The target was a nucleotidyltransferase domain-containing protein from Acidobacteriota: MPAETYEKIVALCRKYRIRELSLFGSRVRGDFNDASDYDFLVDFFPDARIGLFEFSGIQIELQDMLGHRVDLVPKIGLKPIIKNRVLSEAKIIYEG

The starting nanobody, numbered sequentially along its chain, was: QVQLQESGGGLVQAGGSLRLSCAAAGRTFSITDMGWFRQAPGKEREFVGTMSRDGEYEYYADSVKGRFIISRDNAKNTVYLQMNSLKPEDTAVYYCAAEILGPRTLDYTIYWGQGTQVTVSS

Nothing here rests on binding measurements; all structures and outcomes were computed.

## Trial 1: L106W

In the binder's CDR3, Leu106 packed against target Phe55 and Pro74 and shared a backbone hydrogen bond with Ile50. In silico, L106W improved affinity over the starting design and became the reference, the design on which further edits were made. Tryptophan kept those contacts and added packing on target Phe44, Ile50 and Ile76, probably filling this hydrophobic patch more fully. Binder Thr105 also gained hydrogen bonds to the target's backbone, while binder Tyr57 stopped packing on Glu54.

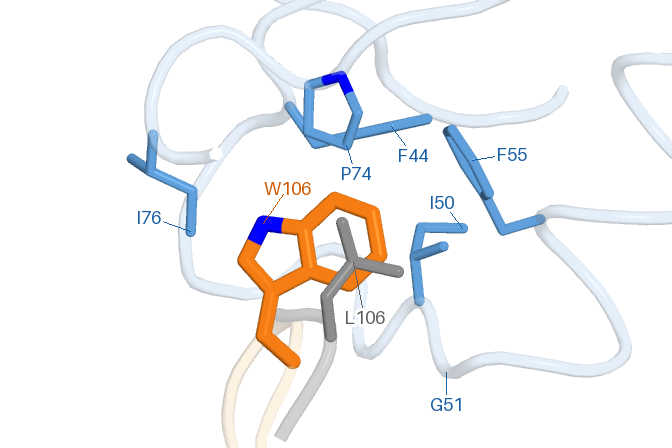
L106W beside target Phe44, Ile50, Phe55, Pro74 and Ile76, with the old side chain gray, the new one orange and the target's residues blue. The close-ups each come from a single predicted structure, whose polar contacts are dashed; only those that persist from model to model count as bonds in the text.

## Trial 2: L101Y

Leu101, in CDR3, hydrogen-bonded through its backbone to target Arg49. L101Y was predicted to make the nanobody bind far worse. No reliable complex emerged, so contacts offered no explanation, though a bulky ring may have fitted poorly here.

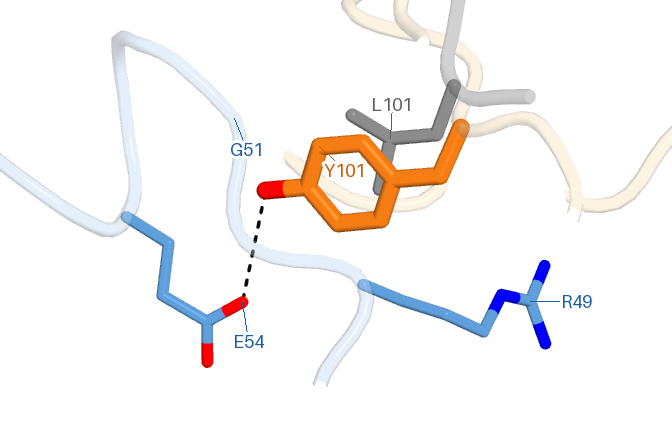
L101Y beside target Arg49, Gly51 and Glu54.

## Trial 3: L101W+P103K+T105I

In CDR3, Leu101 bonded to target Arg49, and Pro103 grazed Pro46, Asp47 and Arg49. Binder Thr105 packed on target Phe44, Pro46 and Ile50 and hydrogen-bonded to that loop's backbone. Together the edits badly hurt predicted binding, leaving the pose uncertain. Another aromatic at 101 was suspect after trial 2, but the effects could not be separated.

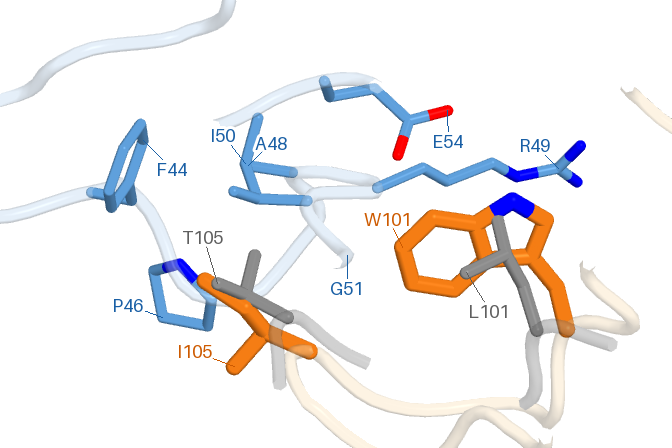
T105I and L101W beside target Phe44, Pro46, Arg49, Ile50 and Glu54.

## Trial 4: Y57F+Y59W+E99G

In CDR2, Tyr57 brushed target Glu54, while Tyr59 hydrogen-bonded to Tyr16 and Glu61 and packed on Gly57, Ile60 and Glu61. CDR3's Glu99 lay against target Gly51 and Phe53 and bonded to the backbone of Leu52 and Phe53. After these edits, the binder showed a large loss in predicted affinity and no dependable pose. Removing both the Tyr59 hydroxyl and the Glu99 carboxylate may have cost it its polar anchors.

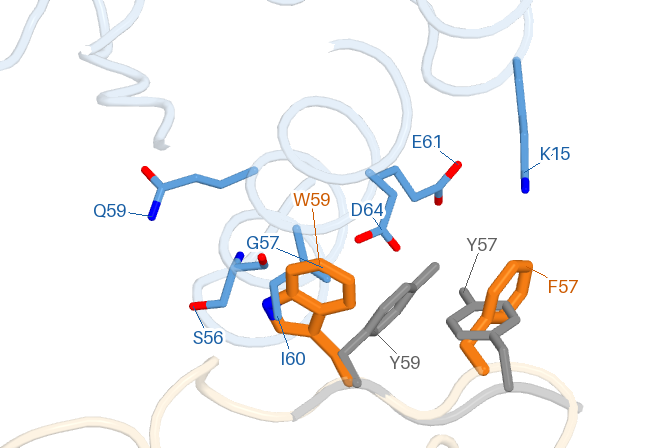
Y59W and Y57F, laid onto the reference pose, near target Lys15, Gly57, Ile60 and Glu61.

## Trial 5: P103Y+T105M

Binder Pro103 skimmed target Pro46, Asp47 and Arg49, while Thr105 both packed on that loop and hydrogen-bonded to it. The variant was computed to be a much worse binder. Tyr103 only grazed Arg49. Met105 packed on target Phe44, Ala48 and Ile50 without the hydrogen bonds, and binder Trp106 lost Ile76. Methionine was perhaps too long to let the backbones pair, though it was not tested alone.

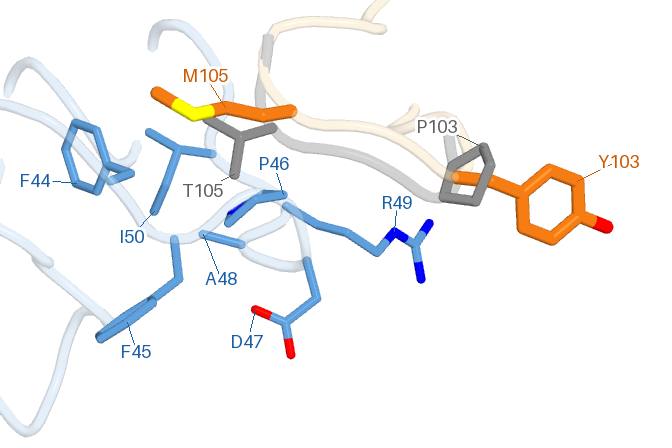
T105M and P103Y beside the target stretch from Phe44 to Ile50.

## Trial 6: Y57N+T105V

Binder Tyr57 had little contact with target Glu54, whereas Thr105 sat against Phe44, Pro46 and Ile50, hydrogen-bonded to that loop. Modelled affinity rose, and Y57N+T105V became the reference. Asn57 just reached target Lys15. Val105 added packing on Ala48 and made backbone hydrogen bonds with Pro46 and Ala48, while binder Ala97 came to pack on Phe53. Valine has threonine's shape with a methyl replacing the hydroxyl, which plausibly suited these nonpolar neighbours, although either edit could have contributed.

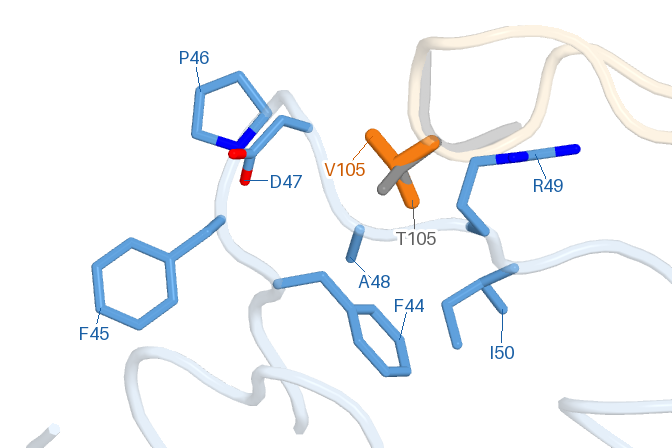
T105V beside target Phe44, Pro46, Ala48 and Ile50.

## Trial 7: L101E+G102N+V105T

Binder Leu101 and Gly102 both hydrogen-bonded through their backbones to target Arg49, and Leu101 now packed on Arg49 and Glu54. Val105 nestled against the target's Pro46 loop. The edits were predicted to make binding far worse, and no convincing complex formed. Repulsion between the new glutamate and target Glu54, or the loss of glycine's flexibility, might have been responsible.

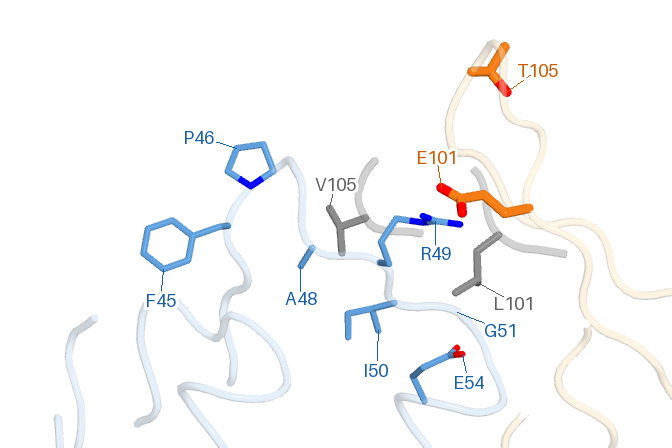
V105T and L101E, laid onto the reference pose, near target Pro46, Ala48, Arg49 and Glu54.

## Trial 8: Y108F

Tyr108, in CDR3, rested on target Gly51 and Leu52. Y108F left predicted binding about the same, and the reference stayed. Phenylalanine made the same contacts, suggesting that the ring did the work and the hydroxyl was dispensable.

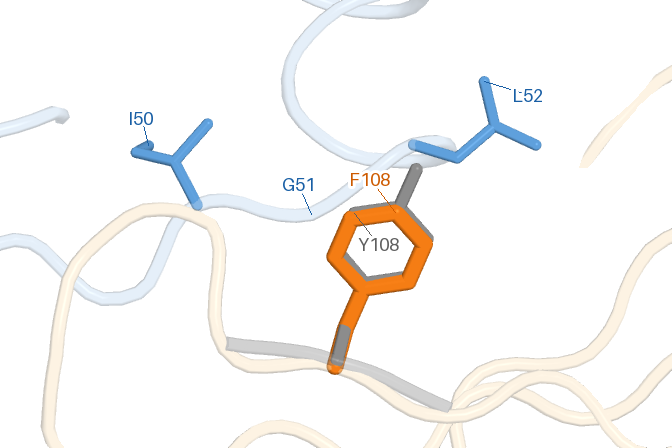
Y108F beside target Ile50, Gly51 and Leu52.

## Trial 9: P103E

Binder Pro103 made only glancing contact with target Pro46, Asp47 and Arg49. After P103E, computed affinity was level with the reference, which was retained. Glutamate brushed Asp47 and Arg49 without forming a salt bridge, so it was probably too peripheral to matter.

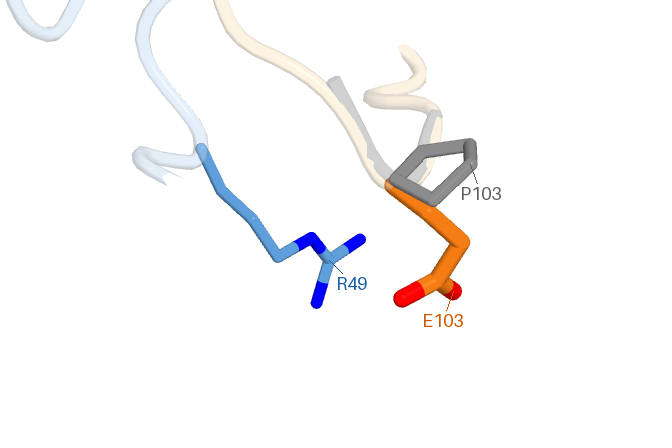
P103E beside target Arg49.

## Trial 10: D33G+P103E+Y108F

Asp33, in CDR1, packed on target Phe53 and lay near the like-charged Glu54. Binder Pro103 remained peripheral, and Tyr108 covered target Gly51 and Leu52. The combination was predicted to be a better binder and became the reference. Gly33 hardly touched Phe53, positions 103 and 108 kept their contacts, and binder Asp62 lost a hydrogen bond to Gln63. Since P103E and Y108F had each been neutral, relief of repulsion by D33G was the likeliest cause, though it was never tried alone.

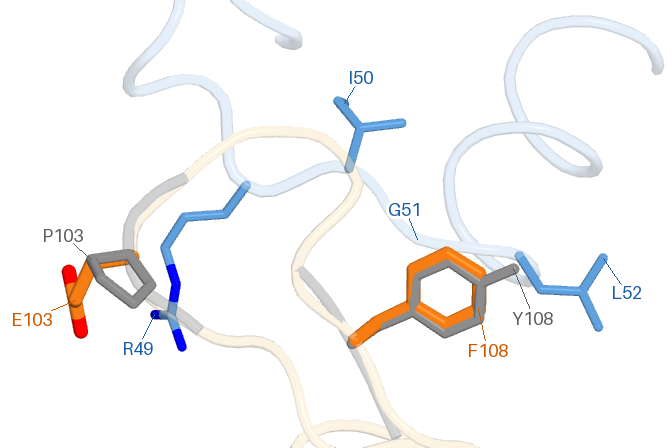
Y108F and P103E beside target Arg49, Ile50, Gly51 and Leu52.

## Trial 11: Y59H+L101F+G102Y

Binder Tyr59 hydrogen-bonded to target Tyr16 and Glu61, while the backbones of Leu101 and Gly102 held Arg49. In silico, affinity fell far below the reference, with no trustworthy pose. The shorter histidine may have missed tyrosine's partners, and new rings may have crowded Arg49, but no single edit could be blamed.

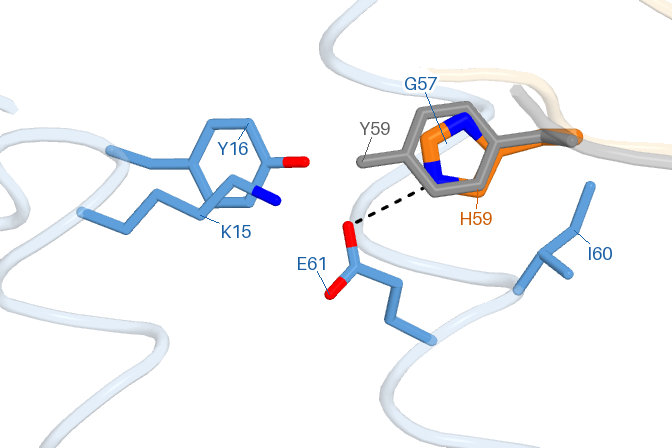
Y59H beside target Tyr16, Gly57, Ile60 and Glu61.

## Trial 12: V105T

Binder Val105 packed on target Phe44, Pro46, Ala48 and Ile50, pairing its backbone with Pro46 and Ala48. V105T was predicted to make the nanobody bind worse. Threonine added hydrogen bonds to the loop but lost the packing and backbone pairing with Ala48, and binder Leu101 stopped packing on Glu54. This isolated valine's advantage: a snug nonpolar fit apparently outweighed the bonds of a hydroxyl, which must shed water to make them.

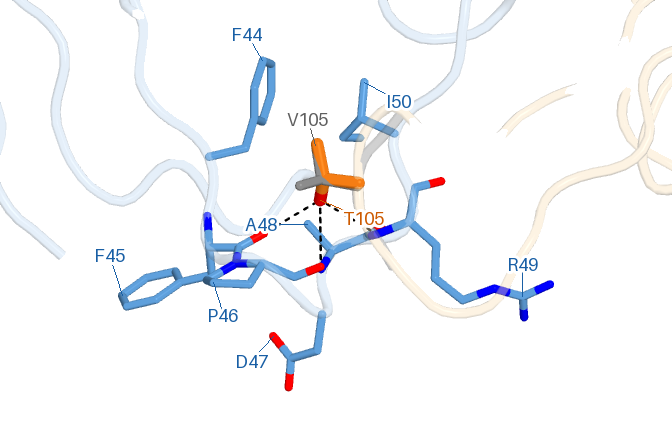
V105T beside target Phe44, Phe45, Pro46, Ala48, Arg49 and Ile50.

## Trial 13: N57S+L101I

In the current reference, binder Asn57 hydrogen-bonded to target Lys15, and Leu101 bonded to Arg49 and packed on Arg49 and Glu54. The pair hurt predicted binding. Ile101 preserved leucine's contacts, but the shorter Ser57 made no lasting contact. The missing Lys15 bond was the most visible explanation, although isoleucine's different branching could also have mattered.

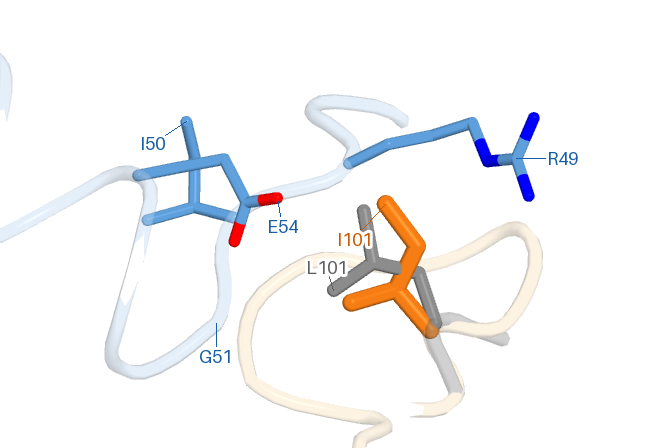
L101I beside target Arg49 and Glu54.

## Trial 14: E99D+R104I

Binder Glu99 hydrogen-bonded to the backbone of target Leu52 and Phe53, whereas Arg104, also in CDR3, only skirted Pro46 and Ala48. After these edits, predicted affinity dropped sharply and the pose was unresolved. Aspartate, a methylene shorter, may have failed to reach the backbone, but an effect of R104I could not be excluded.

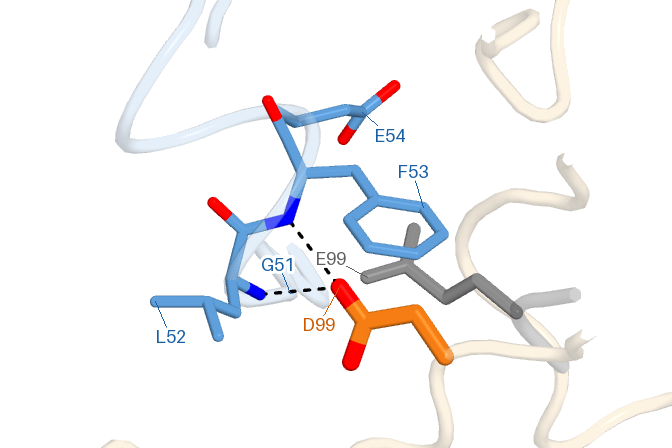
E99D beside target Gly51, Leu52, Phe53 and Glu54.

## Trial 15: G35L+V105T+I110A

CDR1's Gly35 lightly touched target Phe53, Val105 fitted the Pro46 loop, and CDR3's Ile110 packed on Leu52. The variant was computed to be a far worse binder, with no reliable placement on the target. V105T had already been unfavorable alone; leucine may also have crowded Phe53 while alanine left Leu52 less covered.

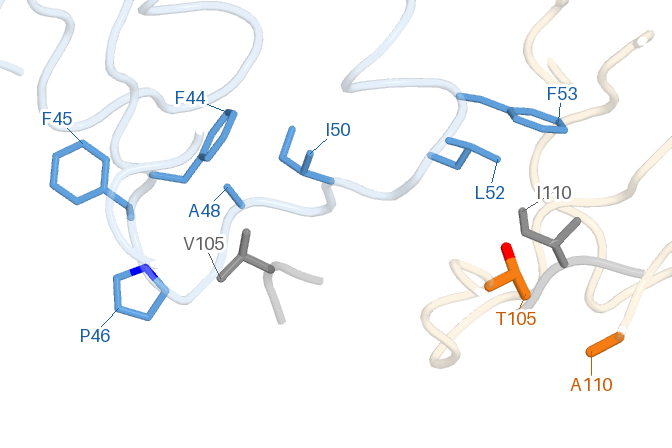
V105T and I110A, laid onto the reference pose, near target Phe44, Pro46, Ile50, Leu52 and Phe53.

## Trial 16: L101R

Binder Leu101 lay against target Arg49 and Glu54, its backbone bonded to Arg49. With L101R, modelled affinity declined relative to the reference. Arginine kept the packing, bonded to Arg49's backbone and formed a salt bridge with Glu54, but also put positive charge beside Arg49. Repulsion probably outweighed the bridge, suggesting that a neutral side chain suited this spot between opposite charges.

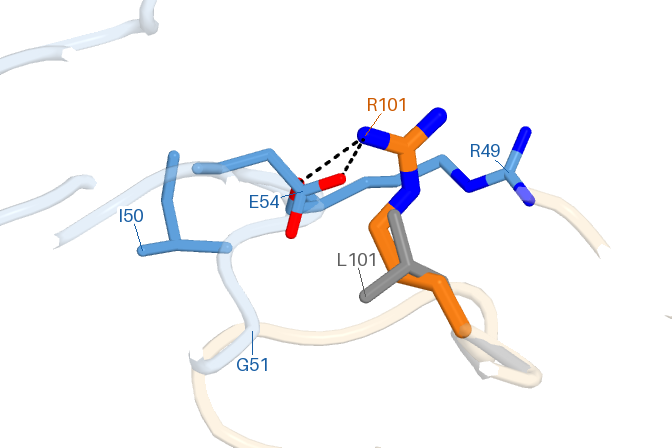
L101R beside target Arg49 and Glu54.

## Trial 17: G33I+G102E+W106Y

Binder Gly33 grazed target Phe53, Gly102 bonded to Arg49, and Trp106 covered Phe44, Ile50, Phe55 and Pro74. The edits were predicted to make binding far worse. Ile33 and binder Phe47 gained packing on Phe53, and Glu102 kept the backbone bond. Tyr106 retained its backbone bond but packed only on Phe44 and Ile76. Poorer coverage of the hydrophobic patch was a plausible cause, though not an isolated one.

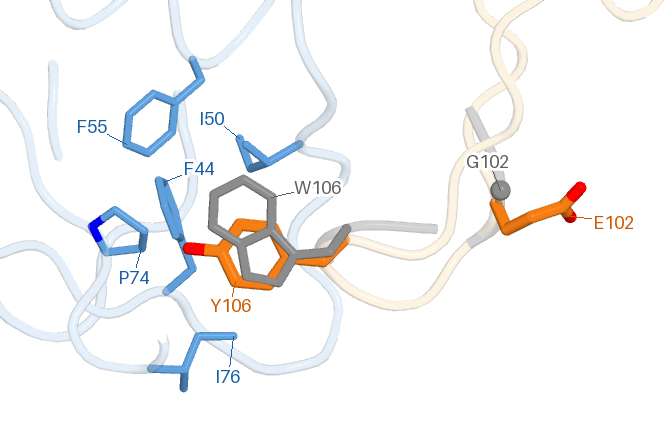
W106Y and G102E, with target Phe44, Ile50, Phe55, Pro74 and Ile76.

## Trial 18: E103Q+F108P

Binder Glu103 sat at the fringe of target Pro46, Asp47 and Arg49, while Phe108 rested on Gly51 and Leu52. The pair greatly weakened predicted binding, and no credible complex was found. Position 103 had accepted both proline and glutamate, so suspicion fell on Pro108, which removed an aromatic ring and constrained the backbone.

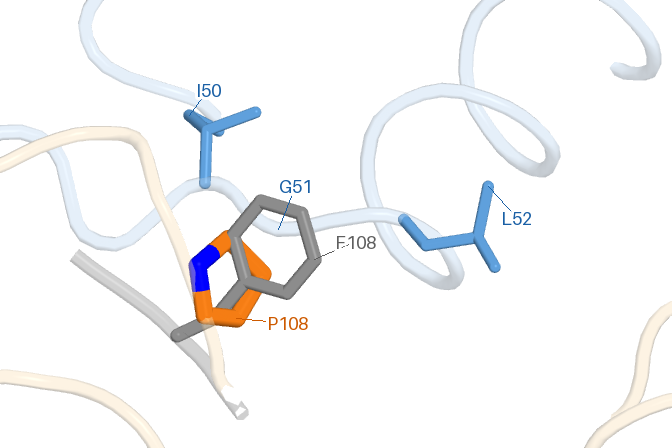
F108P, laid onto the reference pose, near target Ile50, Gly51 and Leu52.

## Trial 19: E99D+F108Y

Binder Glu99 packed on target Gly51 and Phe53 and bonded to the backbone of Leu52 and Phe53, while Phe108 covered Gly51 and Leu52. After the edits, the binder showed a large loss in computed affinity. Tyr108 kept its contacts, and that exchange had been neutral in trial 8. Asp99 lost the hydrogen bonds and the Gly51 packing yet stayed near the like-charged Glu54, so its shorter reach was the probable cause.

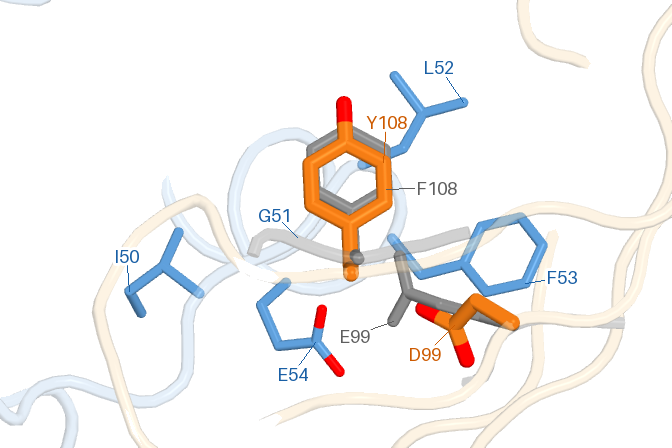
E99D and F108Y beside target Gly51, Leu52, Phe53 and Glu54.

## The design and its target

The best design came from trial 10 and carried D33G+Y57N+P103E+T105V+W106's parent edit L106W, together with Y108F. It was predicted to bind far better than the start, through a confidently modelled interface: QVQLQESGGGLVQAGGSLRLSCAAAGRTFSITGMGWFRQAPGKEREFVGTMSRDGENEYYADSVKGRFIISRDNAKNTVYLQMNSLKPEDTAVYYCAAEILGERVWDFTIYWGQGTQVTVSS

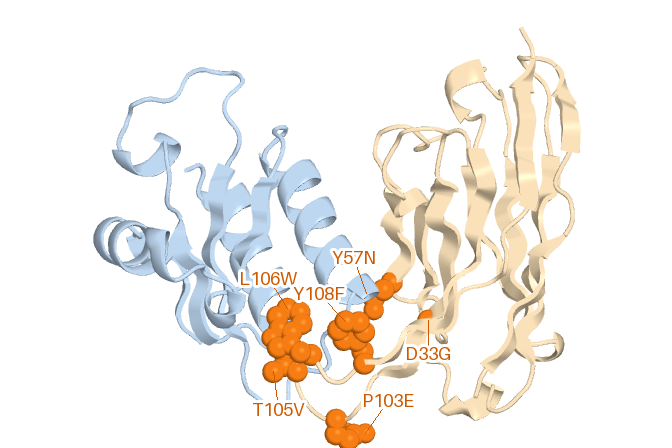
The final complex, with the target pale blue, the binder pale orange and the side chains that differ from the start as orange spheres.

The predictions favored a CDR3 that paired its backbone with the target loop from Pro46 to Ile50 and covered the nonpolar surface beside it. That meant a compact valine at binder position 105, a broad tryptophan at 106 against target Phe44, Ile50, Phe55 and Pro74, and phenylalanine or tyrosine at 108 over Gly51 and Leu52. Binder Phe37, Thr50, Ala97 and Ile110 completed the packing around target Leu52 and Phe53.

For polar contacts, the predictions favored keeping binder Glu99, long enough to reach the backbone of target Leu52 and Phe53, and Leu101 and Gly102 beside Arg49. Binder Asn57 reached target Lys15, Tyr59 bonded to Tyr16 and Glu61, and framework Lys65 formed a salt bridge with Asp64. Position 103 accepted proline or glutamate.

The predictions argued against aromatic or charged residues at binder position 101, a shorter side chain at 99, threonine at 105 and probably an acid at 33 near target Glu54, though several of these lessons rested on combined edits. Added hydrogen bonds or salt bridges did not improve predicted binding when they cost close packing or brought like charges together.